Biochemist: This site mixes exposed aromatic and aliphatic side chains with clustered aspartates and scattered basic residues. How does a small helical binder cover the greasy parts while satisfying the charges?

The target, from an Anaerolineae bacterium DNA polymerase: MSTALELGRTGWQSYLEAAKALPDLPPIAPEDEIVRDDLVRRAREFASMLKERFDVDRVILFGSLVHSAWFTPDSDVDLAVEGLSGSDYWLAWRLMEDAFPGRSVDLVDLAEVSDSLRVTIETHGERL

The starting 91-residue minibinder: DEEEAEELLEEFRELAIELYEAFKEALKDGEPEPAAAIIIFLKRLKKEVRKKMDEVDPDDEEIIDRFDKLAKFVMLLKFEARGELAQFLSQ

A model of the two together, with the target as the first chain:
């Protein structure tokens, strides 16, 4: 599968047509639970570092890592943070990439998200 | 090259907006599976933005800042789309 940029505008429209035939979600394999548990443990360790280094108020793990039924080996690590701003935010995101090499990571500032995303994160996330 | 980086930034931004518009259209048409696939593309687009940023001259601070902000923009579009899909499925 090519990257989104390599597909271009015409390419992703063809992919959308193919996506309509995607199968039902596969069951979670036991080895995927081991990978998920390791990522959650590492996310807690990273959250502790953020609290110590940047004095952040809250770190919330959300997304597919907290919902094992939706977890895949490619799942992002998604953290929401409160009390991290300016250049510290960009540095923290870089540090997060280094803590999870070869994996896409998201760092969301709770102060900057829509009300609906904030509610989703606070209702379904796991405070670290 | 500064000119090449600016063209790439514009391409990424335009694609992100097009993907998000296609996502909205898929939900309007009642097609949650294509909508979910578009969220996967937004995830990959963010990853590509971050990857290309590694190729930028570290002394080009303004260009790096623009890549950072673009990656954040794509990330937020992805999460907005995820929230909208979840709401659609809950109805």
């Amino acid at each position: 599968m090519s990257t989104a940029l390599e597909l271009g505008r015409t390419g992703w429209q063809s992919y959308l047509e193919a996506a309509k035939a995607l199968p039902d979600l596969p069951p979670i394999a036991p080895e995927d639970e081991i990978v998920r548990d390791d990522l959650v443990r590492r996310a807690r360790e990273f959250a502790s570092m953020l609290k110590e280094r940047f004095d952040v108020d809250r770190v919330i793990l959300f997304g597919s890592l907290v919902h094992s039924a939706w977890f895949t080996p490619d799942s992002d690590v998604d953290l929401a943070v409160e009390g991290l701003s300016g250049s510290d935010y960009w540095l923290a995101w870089r540090l997060m990439e280094d803590a999870f090499p070869g994996r896409s990571v998201d760092l969301v500032d709770l102060a900057e998200v829509s009300d609906s995303l904030r509610v989703t994160i606070e209702t379904h996330g796991e405070r670290l | 090259d500064e000119e090449e980086a600016e063209e790439l930034l514009e391409e990424f931004r335009e694609l992100a907006i097009e993907l998000y518009e296609a996502f909205k259209e898929a939900l309007k048409d009642g097609e949650p599976e294509p909508a979910a696939a578009i969220i996967i593309f937004l995830k990959r687009l963010k990853k590509e933005v971050r990857k290309k940023m590694d190729e930028v001259d570290p002394d080009d601070e303004e260009i790096i800042d623009r890549f950072d902000k673009l990656a954040k923009f794509v990330m937020l579009l992805k999460f907005e789309a995820r929230g909208e899909l979840a709401q659609f499925l809950s109805q």

Structural biologist: We can compare candidates with the working design, the best so far. Every swap is in the binder, and the partners it touches are the target's. Structures and verdicts on binding are all predictions from modeled interfaces, not measurements.

Biochemist: Take E11L, L45W and D68F. Glu11 grazes target Leu5, Leu45 grazes Ala4, and Asp68 lies against Trp90 while pairing with Arg94.

Structural biologist: That candidate ranks worse. Leu11 and Trp45 find no steady partner, and Phe68 keeps Trp90 but forfeits the salt bridge. The added hydrophobic bulk seems to buy nothing.

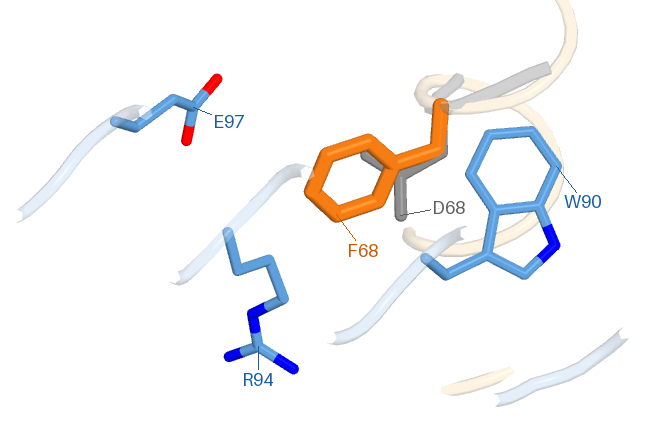
D68F near target Trp90, Arg94 and Glu97, with the old binder laid onto the new pose, the old side chain gray, the new orange and target residues blue. Here and below, any dashes link polar atoms that lie close in one sampled model; the description keeps to bonds found in a majority of the models.

Biochemist: What about P34E with F79L? Pro34, in helix 2, rests on target Lys20. Phe79, in helix 3, contacts Phe62, Asp78, Asp106, Val108 and Leu117.

Structural biologist: The pair ranks far better and becomes the working design. Glu34 only brushes Leu16, while Leu79 keeps Phe62 and Asp106. Leucine may fit more easily beside the aspartates, or removing proline may help the helix; the effects aren't separated.

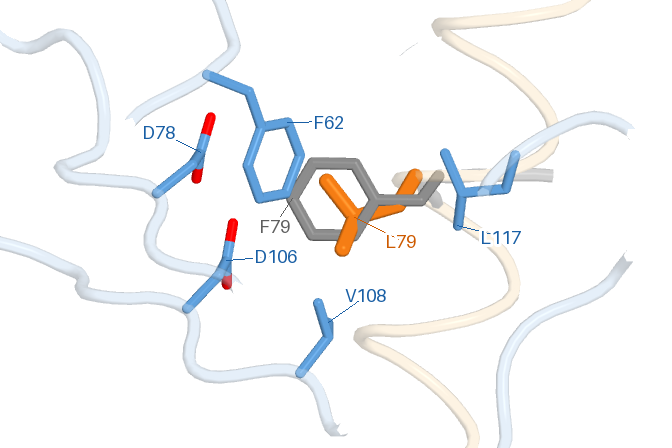
F79L with target Phe62, Asp78, Asp106, Val108 and Leu117.

Biochemist: And E48Y with M53E? In helix 2, Glu48 touches target Thr3 and Met53 leans on Arg94.

Structural biologist: Far worse in the ranking. Glu53 gains a salt bridge to Arg94, but Tyr48 has no steady contact and the pose shifts. Binder Phe41 leaves Ala4 and Leu7, and binder Lys46 loses its hydrogen bond to Ser104. The new ion pair apparently cannot compensate.

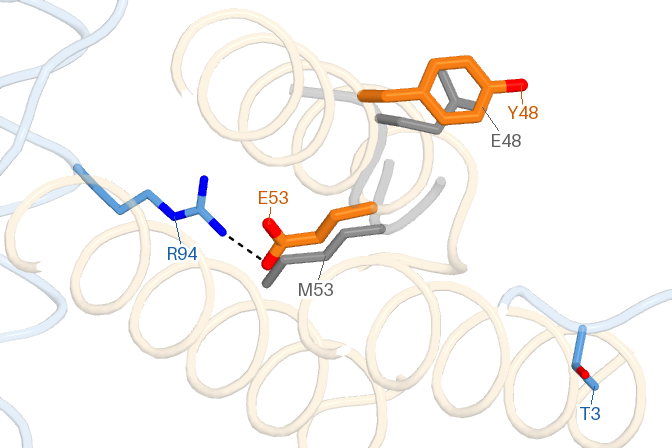
M53E and E48Y with target Thr3 and Arg94.

Biochemist: Consider E31L, I38L and R44Q. Loop residue Glu31 has no steady partner, Ile38 sits on target Trp12 and Leu16, and Arg44 hydrogen-bonds to Tyr15.

Structural biologist: It ranks about the same, so the working design stays. Leu38 keeps only Leu16, and neither Leu31 nor Gln44 holds the target. The lost contacts look dispensable.

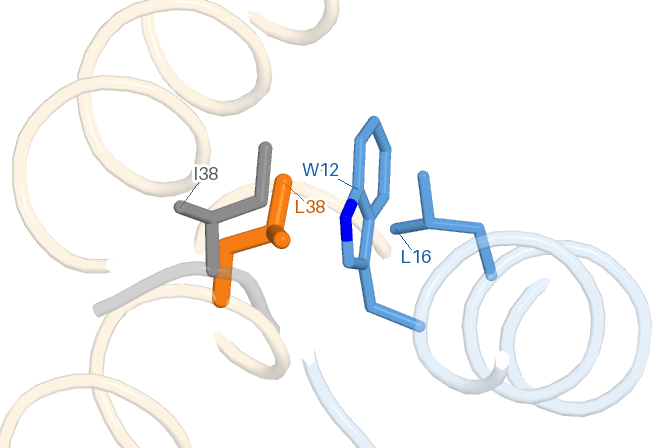
I38L with target Trp12 and Leu16.

Biochemist: What do the charge reversals E33K and K69E do? Glu33 makes no lasting contact, and Lys69 lies on target Trp90.

Structural biologist: They rank better, and both carry forward. Lys33 forms a salt bridge with Asp24 and a hydrogen bond to the Leu22 backbone, while Glu69 still touches Trp90. Matching that acidic loop is the likelier benefit, though neither swap appears alone.

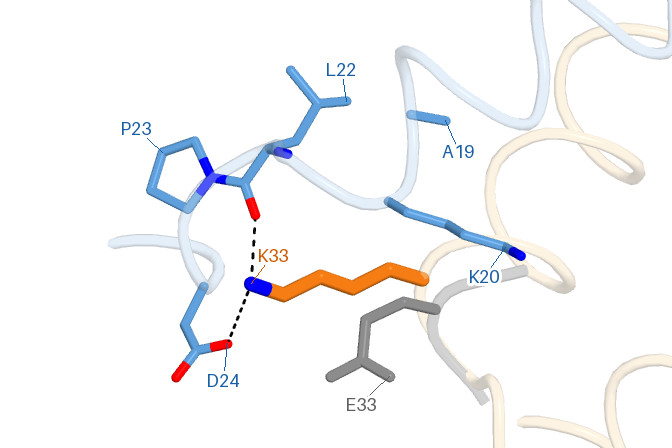
E33K with target Ala19, Lys20, Leu22, Pro23 and Asp24.

Biochemist: Now E48Q, L76Y and L79F. Glu48 touches target Thr3, Leu76 skims Val113, and Leu79 meets Phe62 and Asp106.

Structural biologist: This ranks far worse. Gln48 grazes Ala4 and Leu7, Tyr76 settles on Val113, and Phe79 recovers its original partners, but binder Lys72 loses Tyr89 and Trp93. The larger rings may disturb how helix 3 sits.

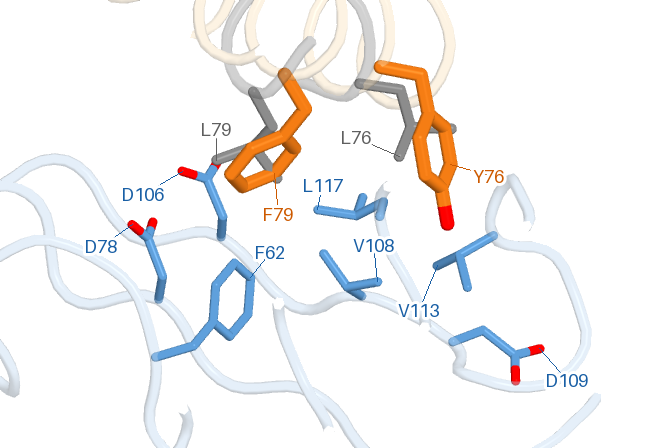
L79F and L76Y with target Phe62, Asp78, Asp106, Val108, Asp109, Val113 and Leu117.

Biochemist: Suppose L76Y and L79F come with E34R instead? In the working design, Glu34 touches target Leu16 and pairs with Lys20.

Structural biologist: Again the candidate ranks far worse, and its placement is too uncertain to read contacts. Arginine could repel Lys20, but the aromatic pair shared with the previous candidate is the common suspect.

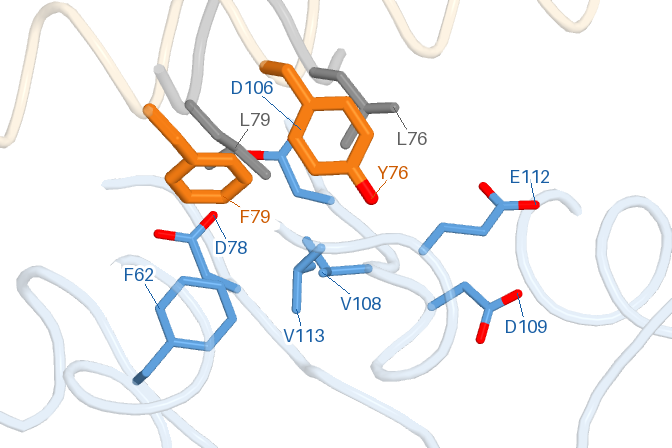
L79F and L76Y with target Phe62, Asp78, Asp106, Val108, Asp109, Glu112 and Val113.

Biochemist: How about E11D, F41E and L79I? Glu11 pairs with target Arg9, Phe41 covers Leu7 and Trp12, and Leu79 meets Phe62 and Asp106.

Structural biologist: They rank worse. Ile79 keeps those partners and adds Leu117, but Asp11 and Glu41 both disengage. A carboxylate is probably a poor cover for the hydrophobic patch, though the lost salt bridge or isoleucine's branching could contribute.

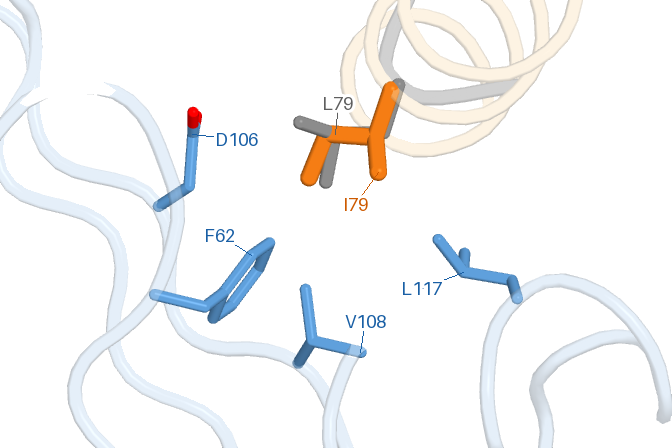
L79I with target Phe62, Asp106, Val108 and Leu117, the old binder laid onto the new pose.

Biochemist: And R44S with E48K? Arg44 hydrogen-bonds to the backbone of target Ser2, and Glu48 touches Thr3.

Structural biologist: The ranking hardly moves. Ser44 lets go, and Lys48 lies against Leu5. The target's N-terminus seems undemanding about charge here.

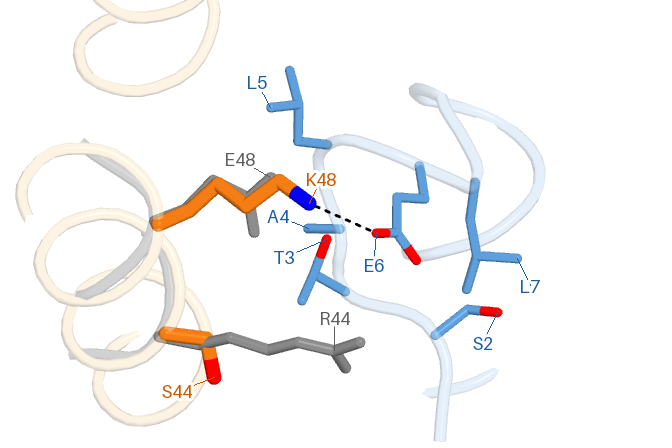
R44S and E48K with target Ser2, Thr3, Ala4, Leu5, Glu6 and Leu7.

Biochemist: Take F41M and D68I. Phe41 covers target Leu7 and Trp12, while Asp68 touches Trp90 and pairs with Arg94.

Structural biologist: This ranks level with the working design. Met41 contacts Trp12, Tyr15 and Leu16, and Ile68 contacts Tyr89 and Trp90. Nonpolar packing plausibly substitutes for both the ring and the salt bridge.

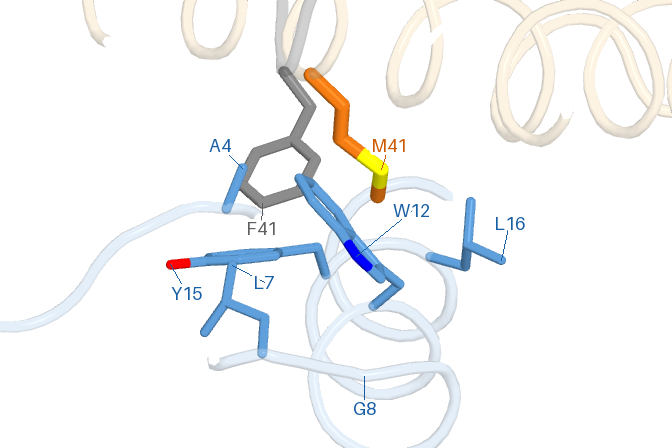
F41M with target Ala4, Leu7, Gly8, Trp12, Tyr15 and Leu16.

Biochemist: What of R44A, D68E and F73S? Arg44 bonds to target Ser2, Asp68 meets Trp90 and Arg94, and Phe73 has no steady target contact.

Structural biologist: Together they rank worse. Ala44 and Ser73 hold nothing, and Glu68 keeps only Trp90. Other candidates tolerate losing Arg44 or that salt bridge, so Phe73 may support the binder's own fold, but that is conjecture.

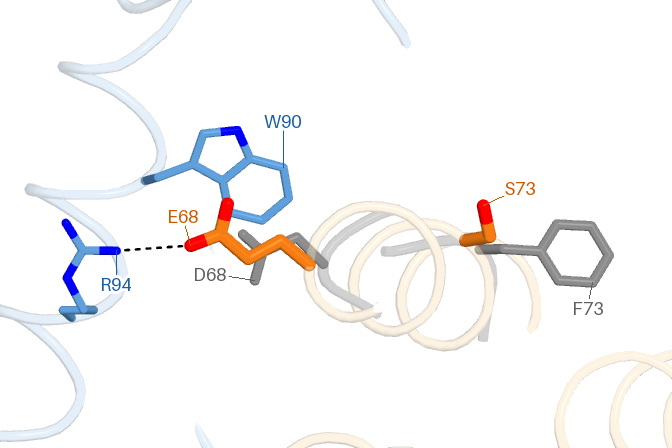
D68E and F73S with target Trp90 and Arg94.

Biochemist: Consider A36R, E80D and G83N. Ala36 and Gly83 have no steady partners, and Glu80 hydrogen-bonds to target Ser114.

Structural biologist: This candidate ranks better and is the new working design. Arg36 rests on Leu25, and Asp80 keeps Ser114. Asn83 hydrogen-bonds to Ser116 and Thr120 and touches Leu117, while binder Gln87 also reaches Ser116. An amide suits those hydroxyls and may explain the gain, although three swaps share it.

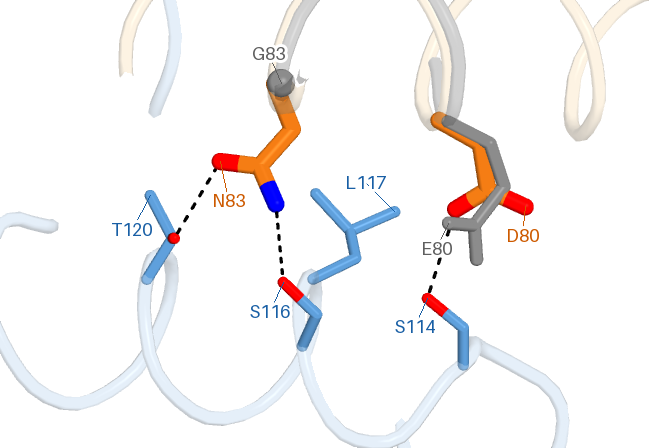
G83N and E80D with target Ser114, Ser116, Leu117 and Thr120.

Biochemist: And L8E with R44W? Leu8 brushes target Leu5 and Arg9, and Arg44 now hydrogen-bonds to both Ser2 and Tyr15.

Structural biologist: No real change in rank. Glu8 grazes Met1 and Leu5. Trp44 lies on Thr3, Ala4 and Leu7, while binder Glu48 loses its backbone hydrogen bonds there. It looks like an even trade.

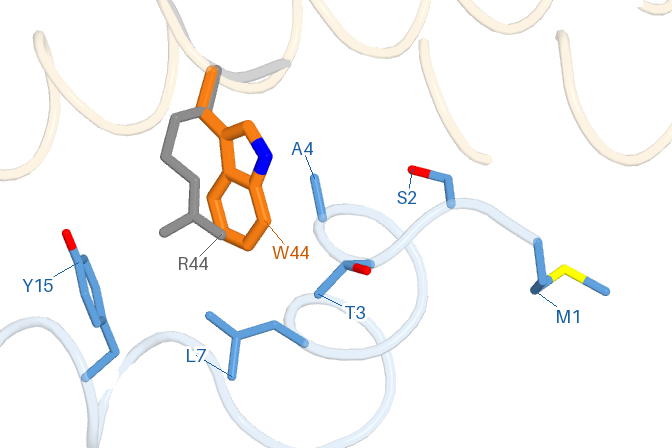
R44W with target Met1, Ser2, Thr3, Ala4, Leu7 and Tyr15.

Biochemist: What about A26V, A37F and D68E? Ala26 has no steady contact, Ala37 skims target Leu16 and Ala19, and Asp68 now touches just Trp90.

Structural biologist: They rank about the same. Val26 brushes Leu16, Phe37 covers Tyr15, Leu16 and Ala19, and Glu68 keeps Trp90. Binder Glu34 loses its bridge to Lys20, perhaps offsetting the added packing.

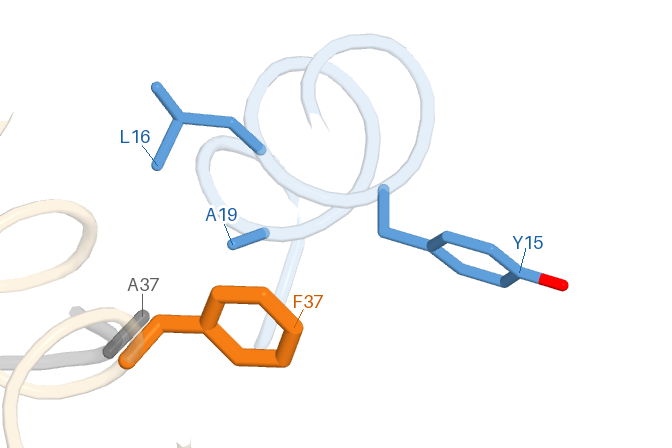
A37F with target Tyr15, Leu16 and Ala19.

Biochemist: Then I38L with D68E, where Ile38 rests on target Leu16 and Asp68 on Trp90?

Structural biologist: The rank holds steady. Leu38 adds Trp12 and Glu68 adds a salt bridge to Arg94. The contacts don't explain why nothing improves.

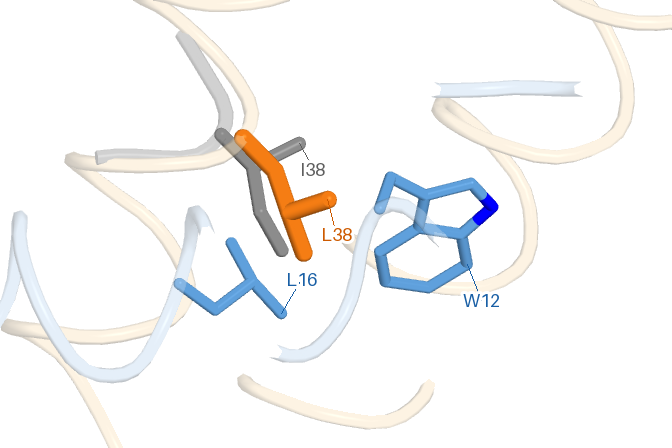
I38L with target Trp12 and Leu16.

Biochemist: How do L19I and E34F fare? Leu19, in helix 1, sits on target Trp12, and Glu34 pairs with Lys20.

Structural biologist: They rank alongside the working design. Ile19 keeps Trp12, and Phe34 spreads over Leu16, Glu17 and Lys20. Binder Glu31 takes over the salt bridge, which may cushion the change.

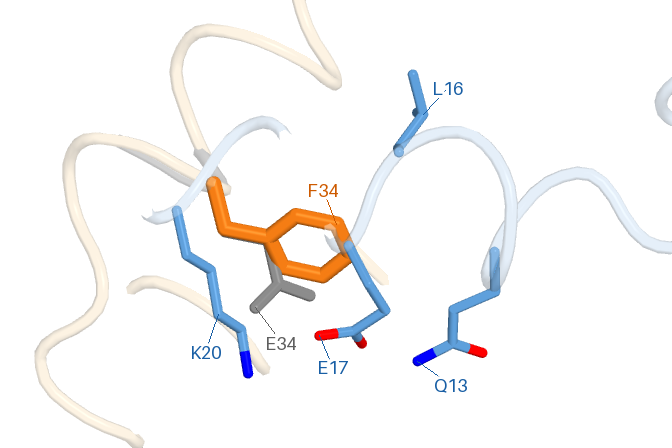
E34F with target Gln13, Leu16, Glu17 and Lys20.

Biochemist: And F41M with A86H? Phe41 now spans target Ala4, Leu7, Trp12 and Tyr15, and Ala86 touches Trp70.

Structural biologist: That ranks neither better nor worse. Met41 retains Trp12 and Tyr15, and His86 retains Trp70. Again, a flexible nonpolar chain seems sufficient at 41.

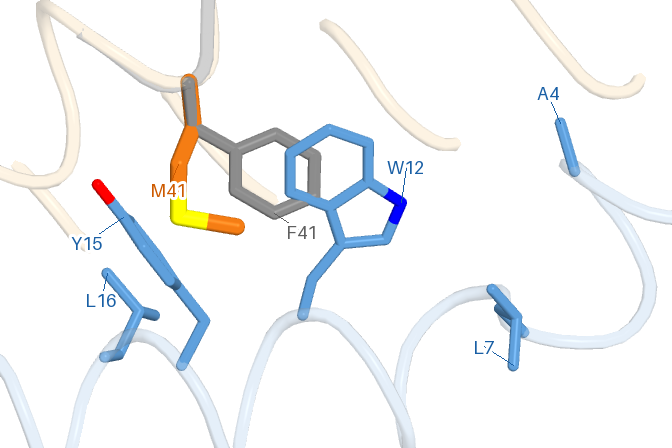
F41M with target Ala4, Leu7, Trp12, Tyr15 and Leu16.

Biochemist: Take D68E and A71I. In helix 3, Asp68 lies on target Trp90 and Ala71 on Trp93.

Structural biologist: The ranking is essentially unchanged. Glu68 adds the Arg94 bridge and Ile71 stays on Trp93, while binder Glu69 leaves Trp90. There appears to be room for bulk, without a clear reward.

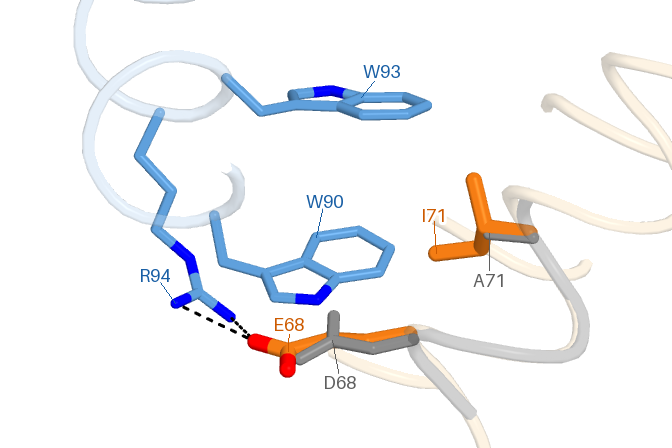
D68E and A71I with target Trp90, Trp93 and Arg94.

Biochemist: What about E34V and R36K? Glu34 pairs with target Lys20, and Arg36 rests on Leu25.

Structural biologist: These rank about the same. Val34 touches Lys20 without a salt bridge, and Lys36 keeps Leu25. An acid at 34 therefore seems optional.

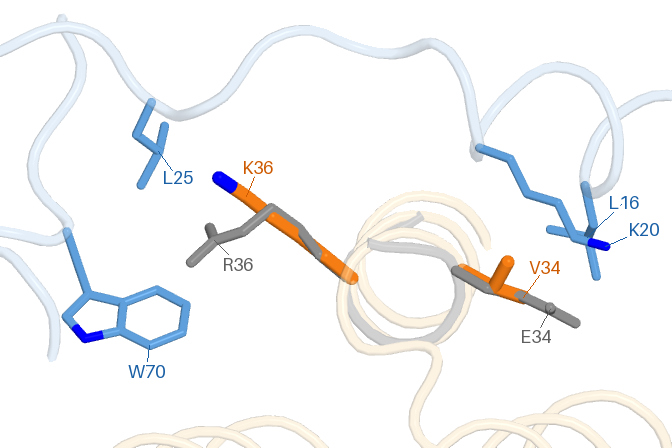
E34V and R36K with target Leu16, Lys20, Leu25 and Trp70.

Biochemist: Which design comes out best overall?

Structural biologist: The one carrying P34E, F79L, E33K, K69E, A36R, E80D and G83N. It ranks far better than the start, with a confidently predicted interface.

Its sequence: DEEEAEELLEEFRELAIELYEAFKEALKDGEPKEARAIIIFLKRLKKEVRKKMDEVDPDDEEIIDRFDELAKFVMLLKLDARNELAQFLSQ

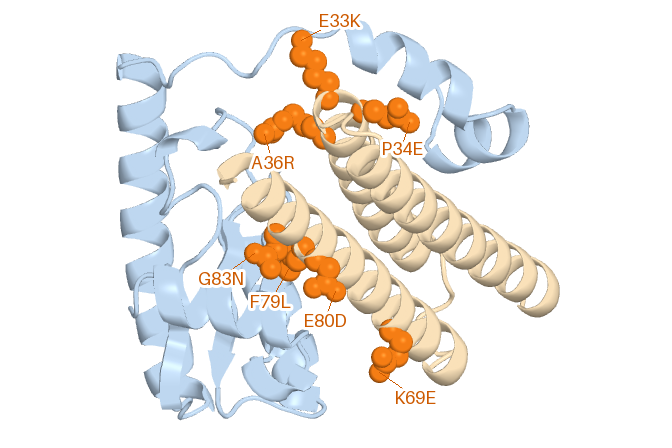
The whole final complex, target pale blue and binder pale orange, with side chains that differ from the start as orange spheres.

Biochemist: So what does this target want from a binder?

Structural biologist: The predictions favor nonpolar cover for the target's N-terminal helical face: binder Leu15 and Leu19 on Trp12, isoleucine or leucine at 38 on Leu16, and phenylalanine or methionine at 41. In helix 3, they favor leucine at 79 against target Phe62, with binder Lys72 and Met75 covering the Tyr89, Trp90 and Trp93 patch.

Binder Lys43, Lys46, Lys78 and Arg82 meet target Asp76, Asp78 and Asp106, although no swap tests them. At the edges, the favored designs put lysine at 33 near target Asp24, and asparagine at 83 near Ser116 and Thr120. Binder positions 34, 44 and 68 accept varied chemistry.

The predictions argue against paired aromatics at 76 and 79, an acid at 41, serine at 73, and E48Y with M53E, though all come from combined swaps. Extra contacts alone do not reliably improve predicted binding.